Scientist: How does a small helical binder cover a site where greasy valine, isoleucine and proline side chains lie among polar and charged groups? Burying the former is usually favorable, but the latter need partners if they lose their water. Our target is a CheW-like domain-containing protein from Legionella, possibly just one domain of it.

The target sequence is: MQFEKNIEYSQLRLSKIVEEKQAFIRFVMCGSYYALDFQHVNEVVEIPVITPYPETIPGHLGVVNLSGQILPVLDFTGEYIKINRISSLQNSGLLLVVNFTKDNPFGLIIKHPRRVEAAKKLLTSSTINIDGLPVRILRQCDFDSKENES

The starting minibinder, 68 residues long, is: SKEEIFEELRRHAGGNPALRRFIDRLEANADKISEESLARFLLRLIEQGQKEVFRGLPEFLRYILRNQ

Modelled complex:
Amino acid sequence: MQFEKNIEYSQLRLSKIVEEKQAFIRFVMCGSYYALDFQHVNEVVEIPVITPYPETIPGHLGVVNLSGQILPVLDFTGEYIKINRISSLQNSGLLLVVNFTKDNPFGLIIKHPRRVEAAKKLLTSSTINIDGLPVRILRQCDFDSKENES
Amino acid sequence: SKEEIFEELRRHAGGNPALRRFIDRLEANADKISEESLARFLLRLIEQGQKEVFRGLPEFLRYILRNQ
């Protein structure tokens, strides 16, 4: 896919010369666009069988056993837990395995993952525009409370 | 008892931080979970992957379920 836009070449050229670039993974959750620093992507795979918790745990859909590794699957938007059948999510997208720290990987159910490049300074922004689309930048702090919820 | 299940889980987890966080999360919600539901959940989860990591644990969990 060409991300070259009908942007004037001189304007794009000057922007690229000055700005340091960073790779992001952009994806969709519940109809909204998100992105995070690509360095924290462990892998993107077909969704394994999700084993739901015996009782609802806020912010969690359940766990997967991915190649002998037990990973929590988080419900970042709060919308997936409202679905009556968590097993139906297995055919709805892909599993993004995120590893902000080596010892605490987790999964997100996503659609349409795409590697994109954008200015590194955007890592500190909460919402940016990429190609005219609003995209929320996710960082570790956006997930700390969900991991600590009981 | 659920306490016995969590003790066995921790023994199998050893020093693995991710597994210990998982166990801590389960235990923090243990008053909402019956012993039977916990054992069935763990059996289902273990049998979907590498059973060697949890050698002996499925047999213990099946014993718990049979003595309900």

Colleague: All structures and shifts in binding discussed here are computed, and none is confirmed by measurement. Each candidate is built from the best design so far, the reference, and compared with it.

Scientist: What comes of N29V in the binder's second helix with F41L in its third?

Colleague: The pair underperforms in silico. In the reference, binder Asn29 rests on target Ile57, while Phe41 spans the target's Thr51, Pro52, Tyr53, Pro54 and Val63. The candidate cannot be placed reliably, so its contacts are unknown. Leucine may cover that broad patch poorly, but either change could be responsible.

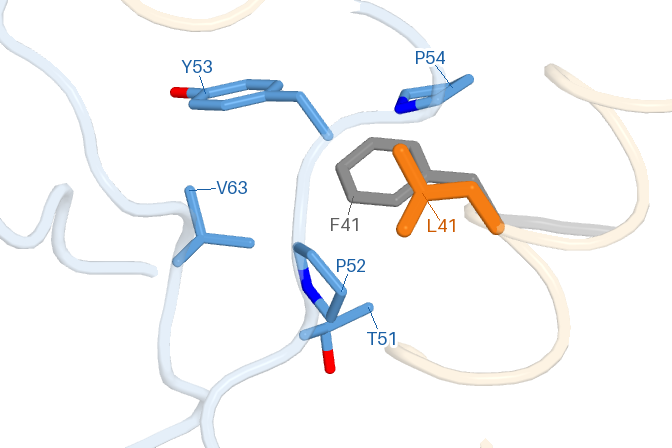
F41L overlaid on the reference pose by target Thr51, Pro52, Tyr53, Pro54 and Val63, with the old side chain gray, the new orange and target residues blue. The close-ups each come from a single predicted structure, whose polar contacts are dashed; the description keeps to bonds found in a majority of the models.

Scientist: And F22Y in helix two with L38E in helix three?

Colleague: This candidate underperforms by a wide margin, with no dependable bound model. Phe22 normally lies against target Val63 and Ile70, while Leu38 has no lasting target contact. A hydroxyl may suit that greasy patch badly, and glutamate might disturb the binder's own packing.

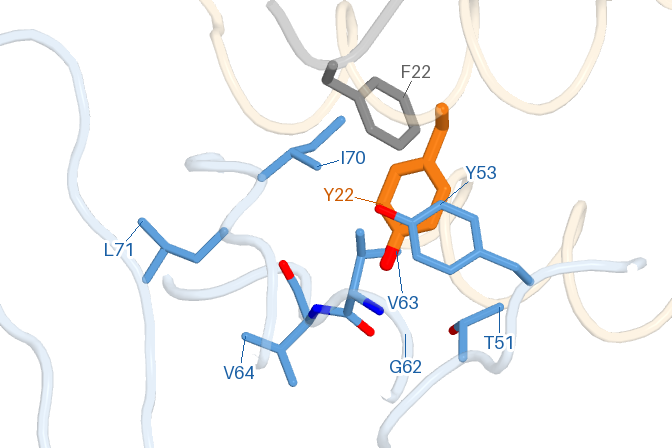
F22Y overlaid on the reference pose near target Tyr53, Val63 and Ile70.

Scientist: What about G49H, in the loop after helix three?

Colleague: It underperforms in silico. Gly49 only grazes target Asn65, and the histidine version has no clear placement. The loop may need glycine's small size or backbone freedom.

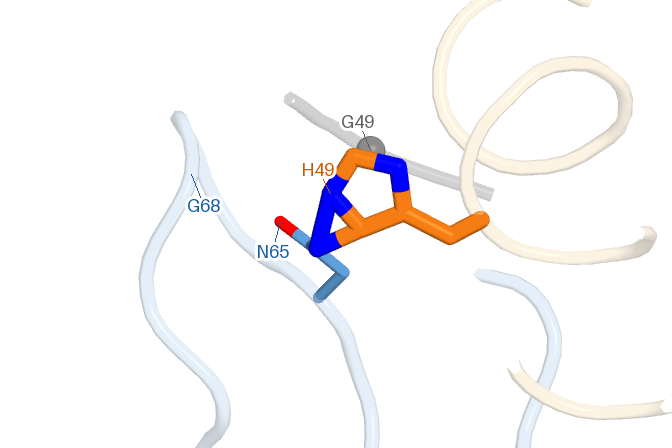
G49H beside target Asn65 and Gly68.

Scientist: How does F22R fare?

Colleague: In silico it underperforms severely. A charged side chain replaces the ring covering target Val63 and Ile70, and no trustworthy complex emerges. Those nonpolar residues presumably offer nothing to compensate for stripping water from arginine.

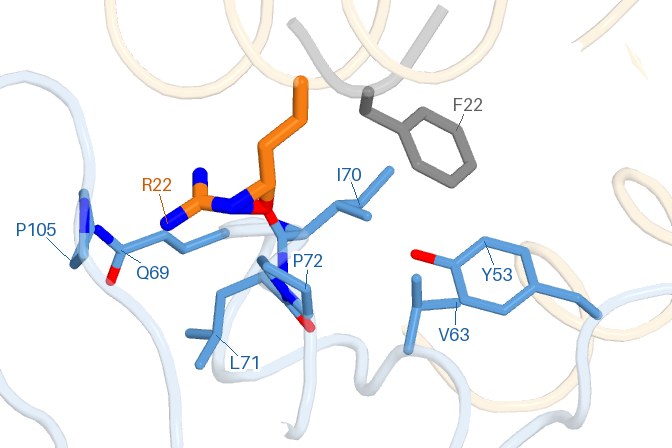
F22R among target Tyr53, Val63, Ile70 and Pro72.

Scientist: And F22Y alone?

Colleague: It underperforms, though less than with L38E, suggesting that the glutamate adds its own cost. Whether the ring still meets target Val63 and Ile70 is unresolved. Since tyrosine adds only a hydroxyl, I infer that this spot dislikes extra polarity or length.

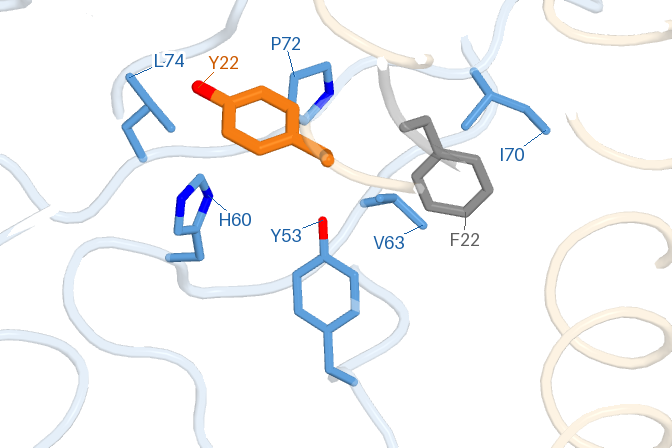
F22Y near target Tyr53, His60, Val63 and Ile70.

Scientist: What does L45H do in helix three?

Colleague: The candidate underperforms heavily in silico. Leu45 nestles among target Thr51, Val63, Val64, Asn65 and Ile70, with a backbone hydrogen bond to Asn65. Histidine leaves the binding arrangement uncertain; its flat, polar ring is probably a poor substitute for an aliphatic group here.

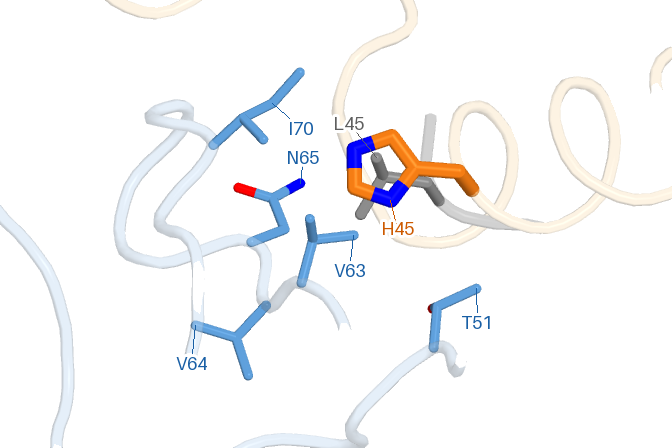
L45H with target Thr51, Val63, Val64, Asn65 and Ile70.

Scientist: Suppose helix two takes both P17A and R25Y?

Colleague: Together they underperform. In the reference, Pro17 meets target Asp103, and Arg25 lies along target Ile57 and His60. Losing either proline's rigidity or arginine's flexible, charged reach could matter, but the candidate gives no firm geometry to distinguish them.

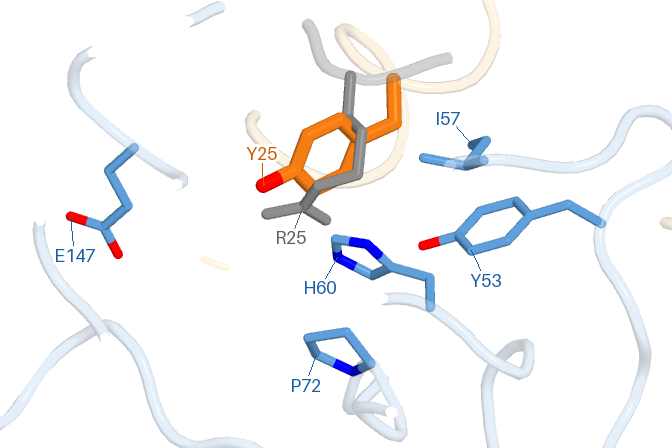
R25Y near target Ile57, His60 and Glu147.

Scientist: How about A28L in helix two with R44K in helix three?

Colleague: That roughly matches the reference in silico and is not kept. Ala28 has no stable target contact, and leucine merely brushes target Ser150. Lys44 preserves arginine's positive charge and its contact with target Thr51, so little differs at the interface.

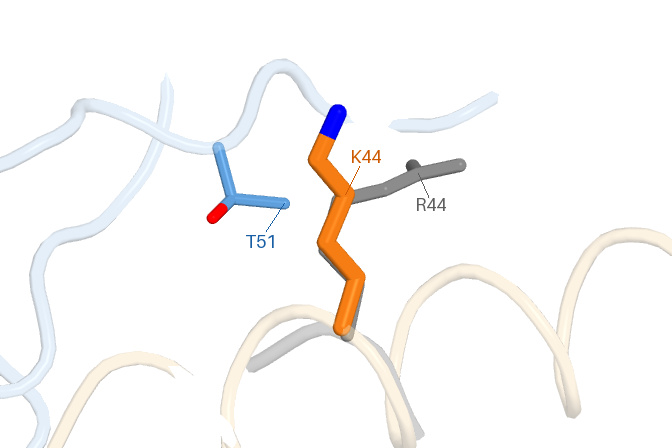
R44K beside target Thr51.

Scientist: What happens with G49N?

Colleague: Asparagine underperforms too. Glycine's faint touch on target Asn65 gives way to an uncertain complex. With two different side chains faring poorly, a need for glycine in this loop becomes more plausible.

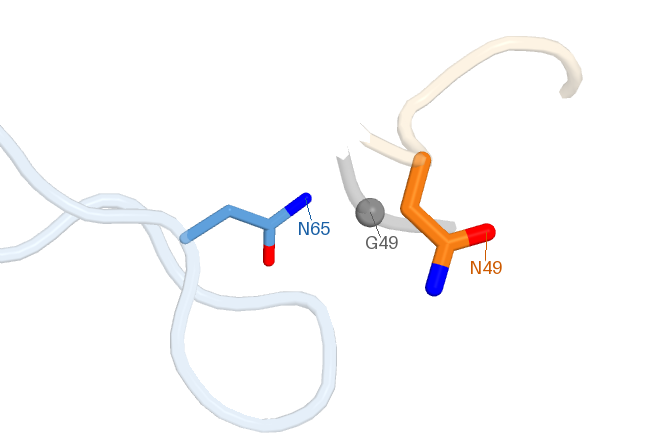
G49N beside target Asn65.

Scientist: And S37Q, in helix three?

Colleague: It performs about level with the reference, which stays. Serine and glutamine both just skim target Pro54. Elsewhere, binder Arg21 gains a hydrogen bond to the backbone of target Asp103, without a clear gain in predicted binding.

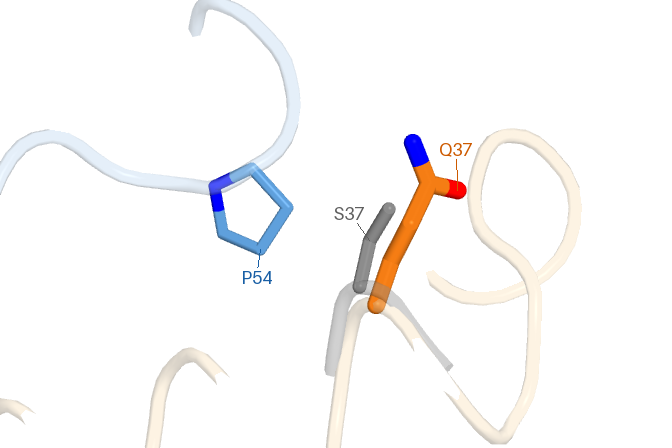
S37Q beside target Pro54.

Scientist: What of P58R, in helix four?

Colleague: It outperforms in silico and becomes the reference. Neither residue makes sustained contact with the target, so contacts do not explain this. Proline lacks the backbone NH used in helical hydrogen bonding, and replacing it might steady the helix.

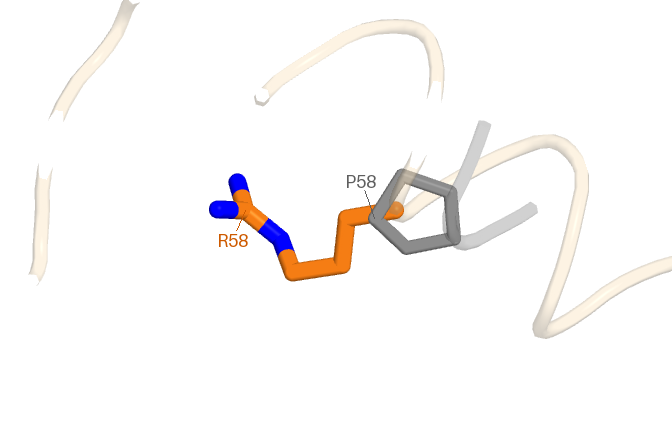
P58R, with no target residue close enough to draw.

Scientist: With Arg58 in place, how does L45I do?

Colleague: It underperforms the new reference. There, Leu45 touches target Val63, Val64, Asn65 and Ile70. Isoleucine keeps Val63, Ile70 and the backbone hydrogen bond to Asn65, but trades packing against Val64 and Asn65 for Thr51. As the two are isomers, shape seems to matter, though that trade need not be the cause.

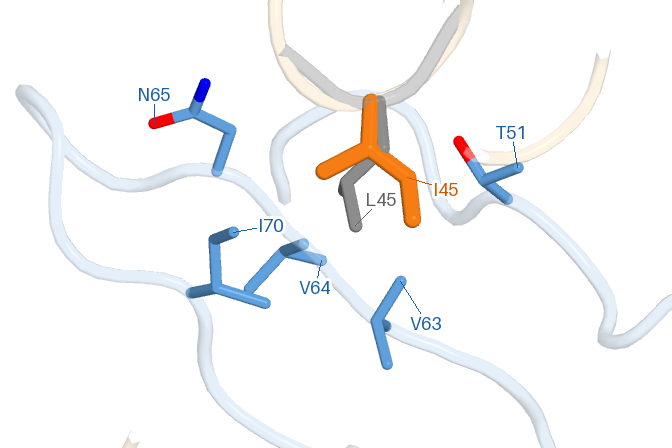
L45I among target Thr51, Val63, Val64, Asn65 and Ile70.

Scientist: And L45F together with its neighbor I46Q?

Colleague: That combination greatly underperforms in silico. Both original residues hydrogen-bond through their backbones to target Asn65, and the candidate has no reliable docking. Phenylalanine may crowd the space leucine fills, or glutamine may unsettle the helix; their effects cannot be separated.

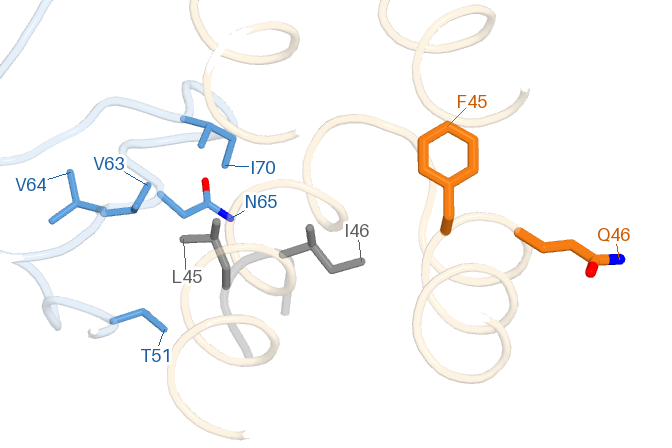
L45F and I46Q overlaid on the reference pose by target Val63, Asn65 and Ile70.

Scientist: What about K32M, in the loop after helix two, with F41L?

Colleague: They underperform by a long way. Lys32 lies against target Glu55, so methionine removes a potentially helpful charge, while leucine removes the ring spanning target Thr51 through Pro54 and Val63. The new contacts are undetermined. F41L is again a suspect, though again accompanied.

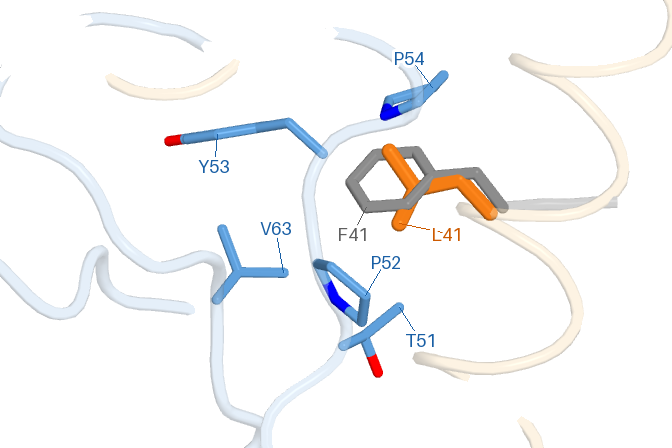
F41L against target Thr51, Pro52, Tyr53, Pro54 and Val63.

Scientist: What does F41I do by itself?

Colleague: It underperforms drastically in silico. Phenylalanine's broad contact gives way to a complex that cannot be modelled with confidence. Aromatic faces pack well against proline and tyrosine rings, which may explain why no candidate with a smaller aliphatic residue here holds up.

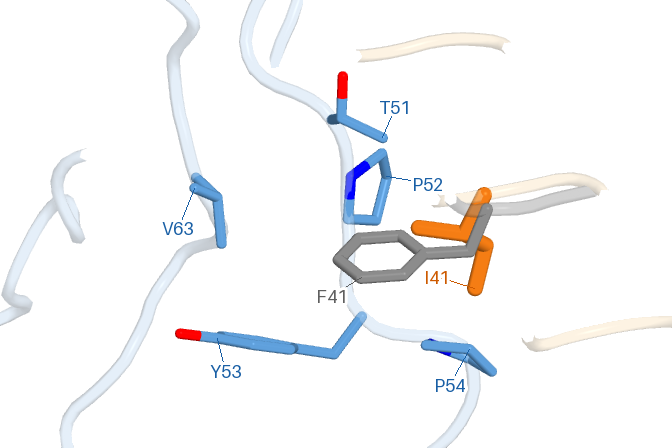
F41I overlaid on the reference pose by target Pro52, Tyr53 and Pro54.

Scientist: How about L45V with Q50P, in the loop after helix three?

Colleague: This pair outperforms by a large margin in silico, and both changes enter the reference. Val45 touches target Thr51, Val63 and Ile70 and retains the backbone hydrogen bond to Asn65. Whereas Gln50 has no persistent target contact, Pro50 settles against target Ser67 and Gly68. Binder Gln48 loses its hydrogen bond to target Thr51.

Valine has the same partners as the underperforming isoleucine, so proline's added contact and loop stiffening are tempting explanations. Still, valine's smaller size could help, and neither change appears alone.

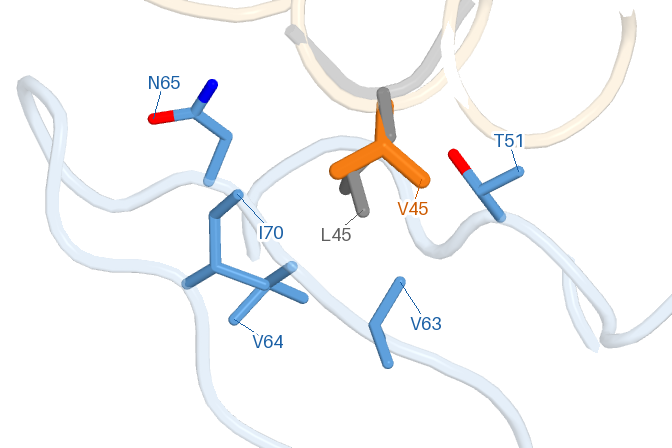
L45V among target Thr51, Val63, Val64, Asn65 and Ile70.

Scientist: What follows from A18S and N29Y, both in helix two?

Colleague: The candidate underperforms sharply. In the reference, Ala18 meets target Pro105 and Asn29 meets target Ile57; afterward, no convincing arrangement is found. Serine brings polarity to a nonpolar contact and tyrosine adds considerable bulk, so either might interfere.

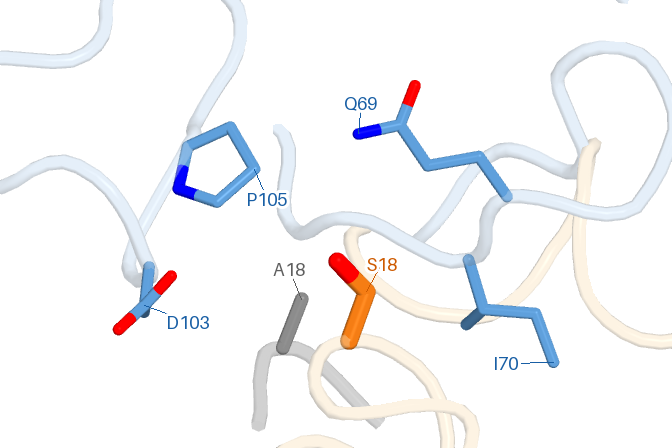
A18S overlaid on the reference pose near target Ile70, Asp103 and Pro105.

Scientist: And N29Y with L19F, in the same helix?

Colleague: In silico, that also underperforms greatly. Leu19 ordinarily touches target Ile70, and Asn29 target Ile57, but the larger rings cannot be positioned with confidence. The shared N29Y suggests crowding near Ile57, although this pair alone cannot clear L19F.

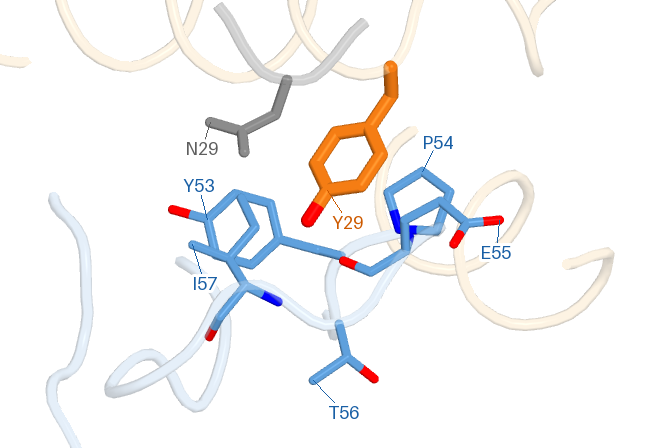
N29Y overlaid on the reference pose near target Tyr53, Glu55 and Ile57.

Scientist: What about L19F with S1G, at the binder's amino terminus?

Colleague: It outperforms in silico, and both changes are kept. Phe19 contacts target Ile70 as leucine does, and binder Phe54 gains contact with target Asn65. Neither serine nor glycine at the terminus engages the target steadily. Fuller packing by Phe19 is a plausible cause, though it is not isolated, and N29Y now looks the likelier liability in the previous pair.

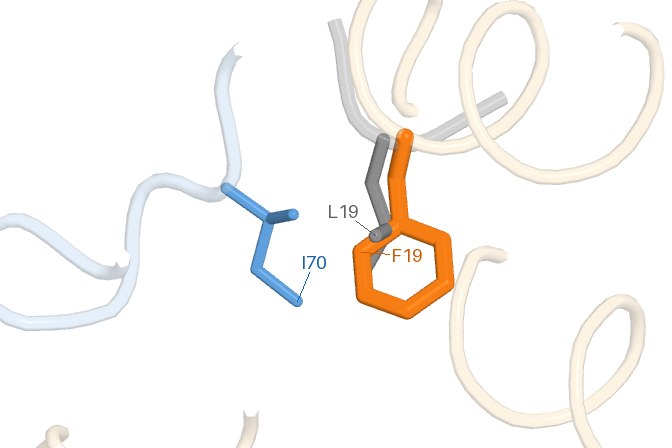
L19F beside target Ile70.

Scientist: Which design is best overall?

Colleague: That one, carrying S1G, L19F, L45V, Q50P and P58R. It far outperforms the start in silico, and its interface is confidently predicted.

Its sequence is: GKEEIFEELRRHAGGNPAFRRFIDRLEANADKISEESLARFLLRVIEQGPKEVFRGLREFLRYILRNQ

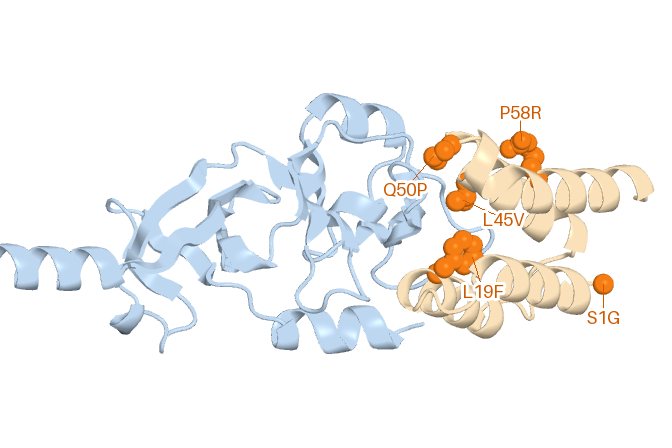
The final complex, with the target pale blue, the binder pale orange and side chains that differ from the start as orange spheres.

Scientist: So what does this target want from a binder?

Colleague: The predictions favor a nonpolar center with closely fitted shapes. Binder Phe41 covers target Thr51 through Pro54 and Val63, Phe22 covers target Val63 and Ile70, and Phe19 and Phe54 also gather around Ile70. Binder position 45 favors an aliphatic residue whose backbone bonds to target Asn65. The best combination pairs Val45 with Pro50, which reaches target Ser67 and Gly68, while Gly49 stays in the loop.

Around that center, the favored model keeps polar binder residues: Arg25 forms a salt bridge with target Glu147, Asn29 rests on target Ile57, and Lys32 lies by target Glu55. Away from the interface, arginine is preferred to proline at binder position 58.

The predictions argue against a hydroxyl or charge at binder position 22, smaller aliphatic residues at 41, isoleucine or rings at 45, and histidine or asparagine at 49. Tyrosine at 29 also looks unfavorable, although, as with leucine at 41 and phenylalanine at 45, that evidence comes only from paired changes.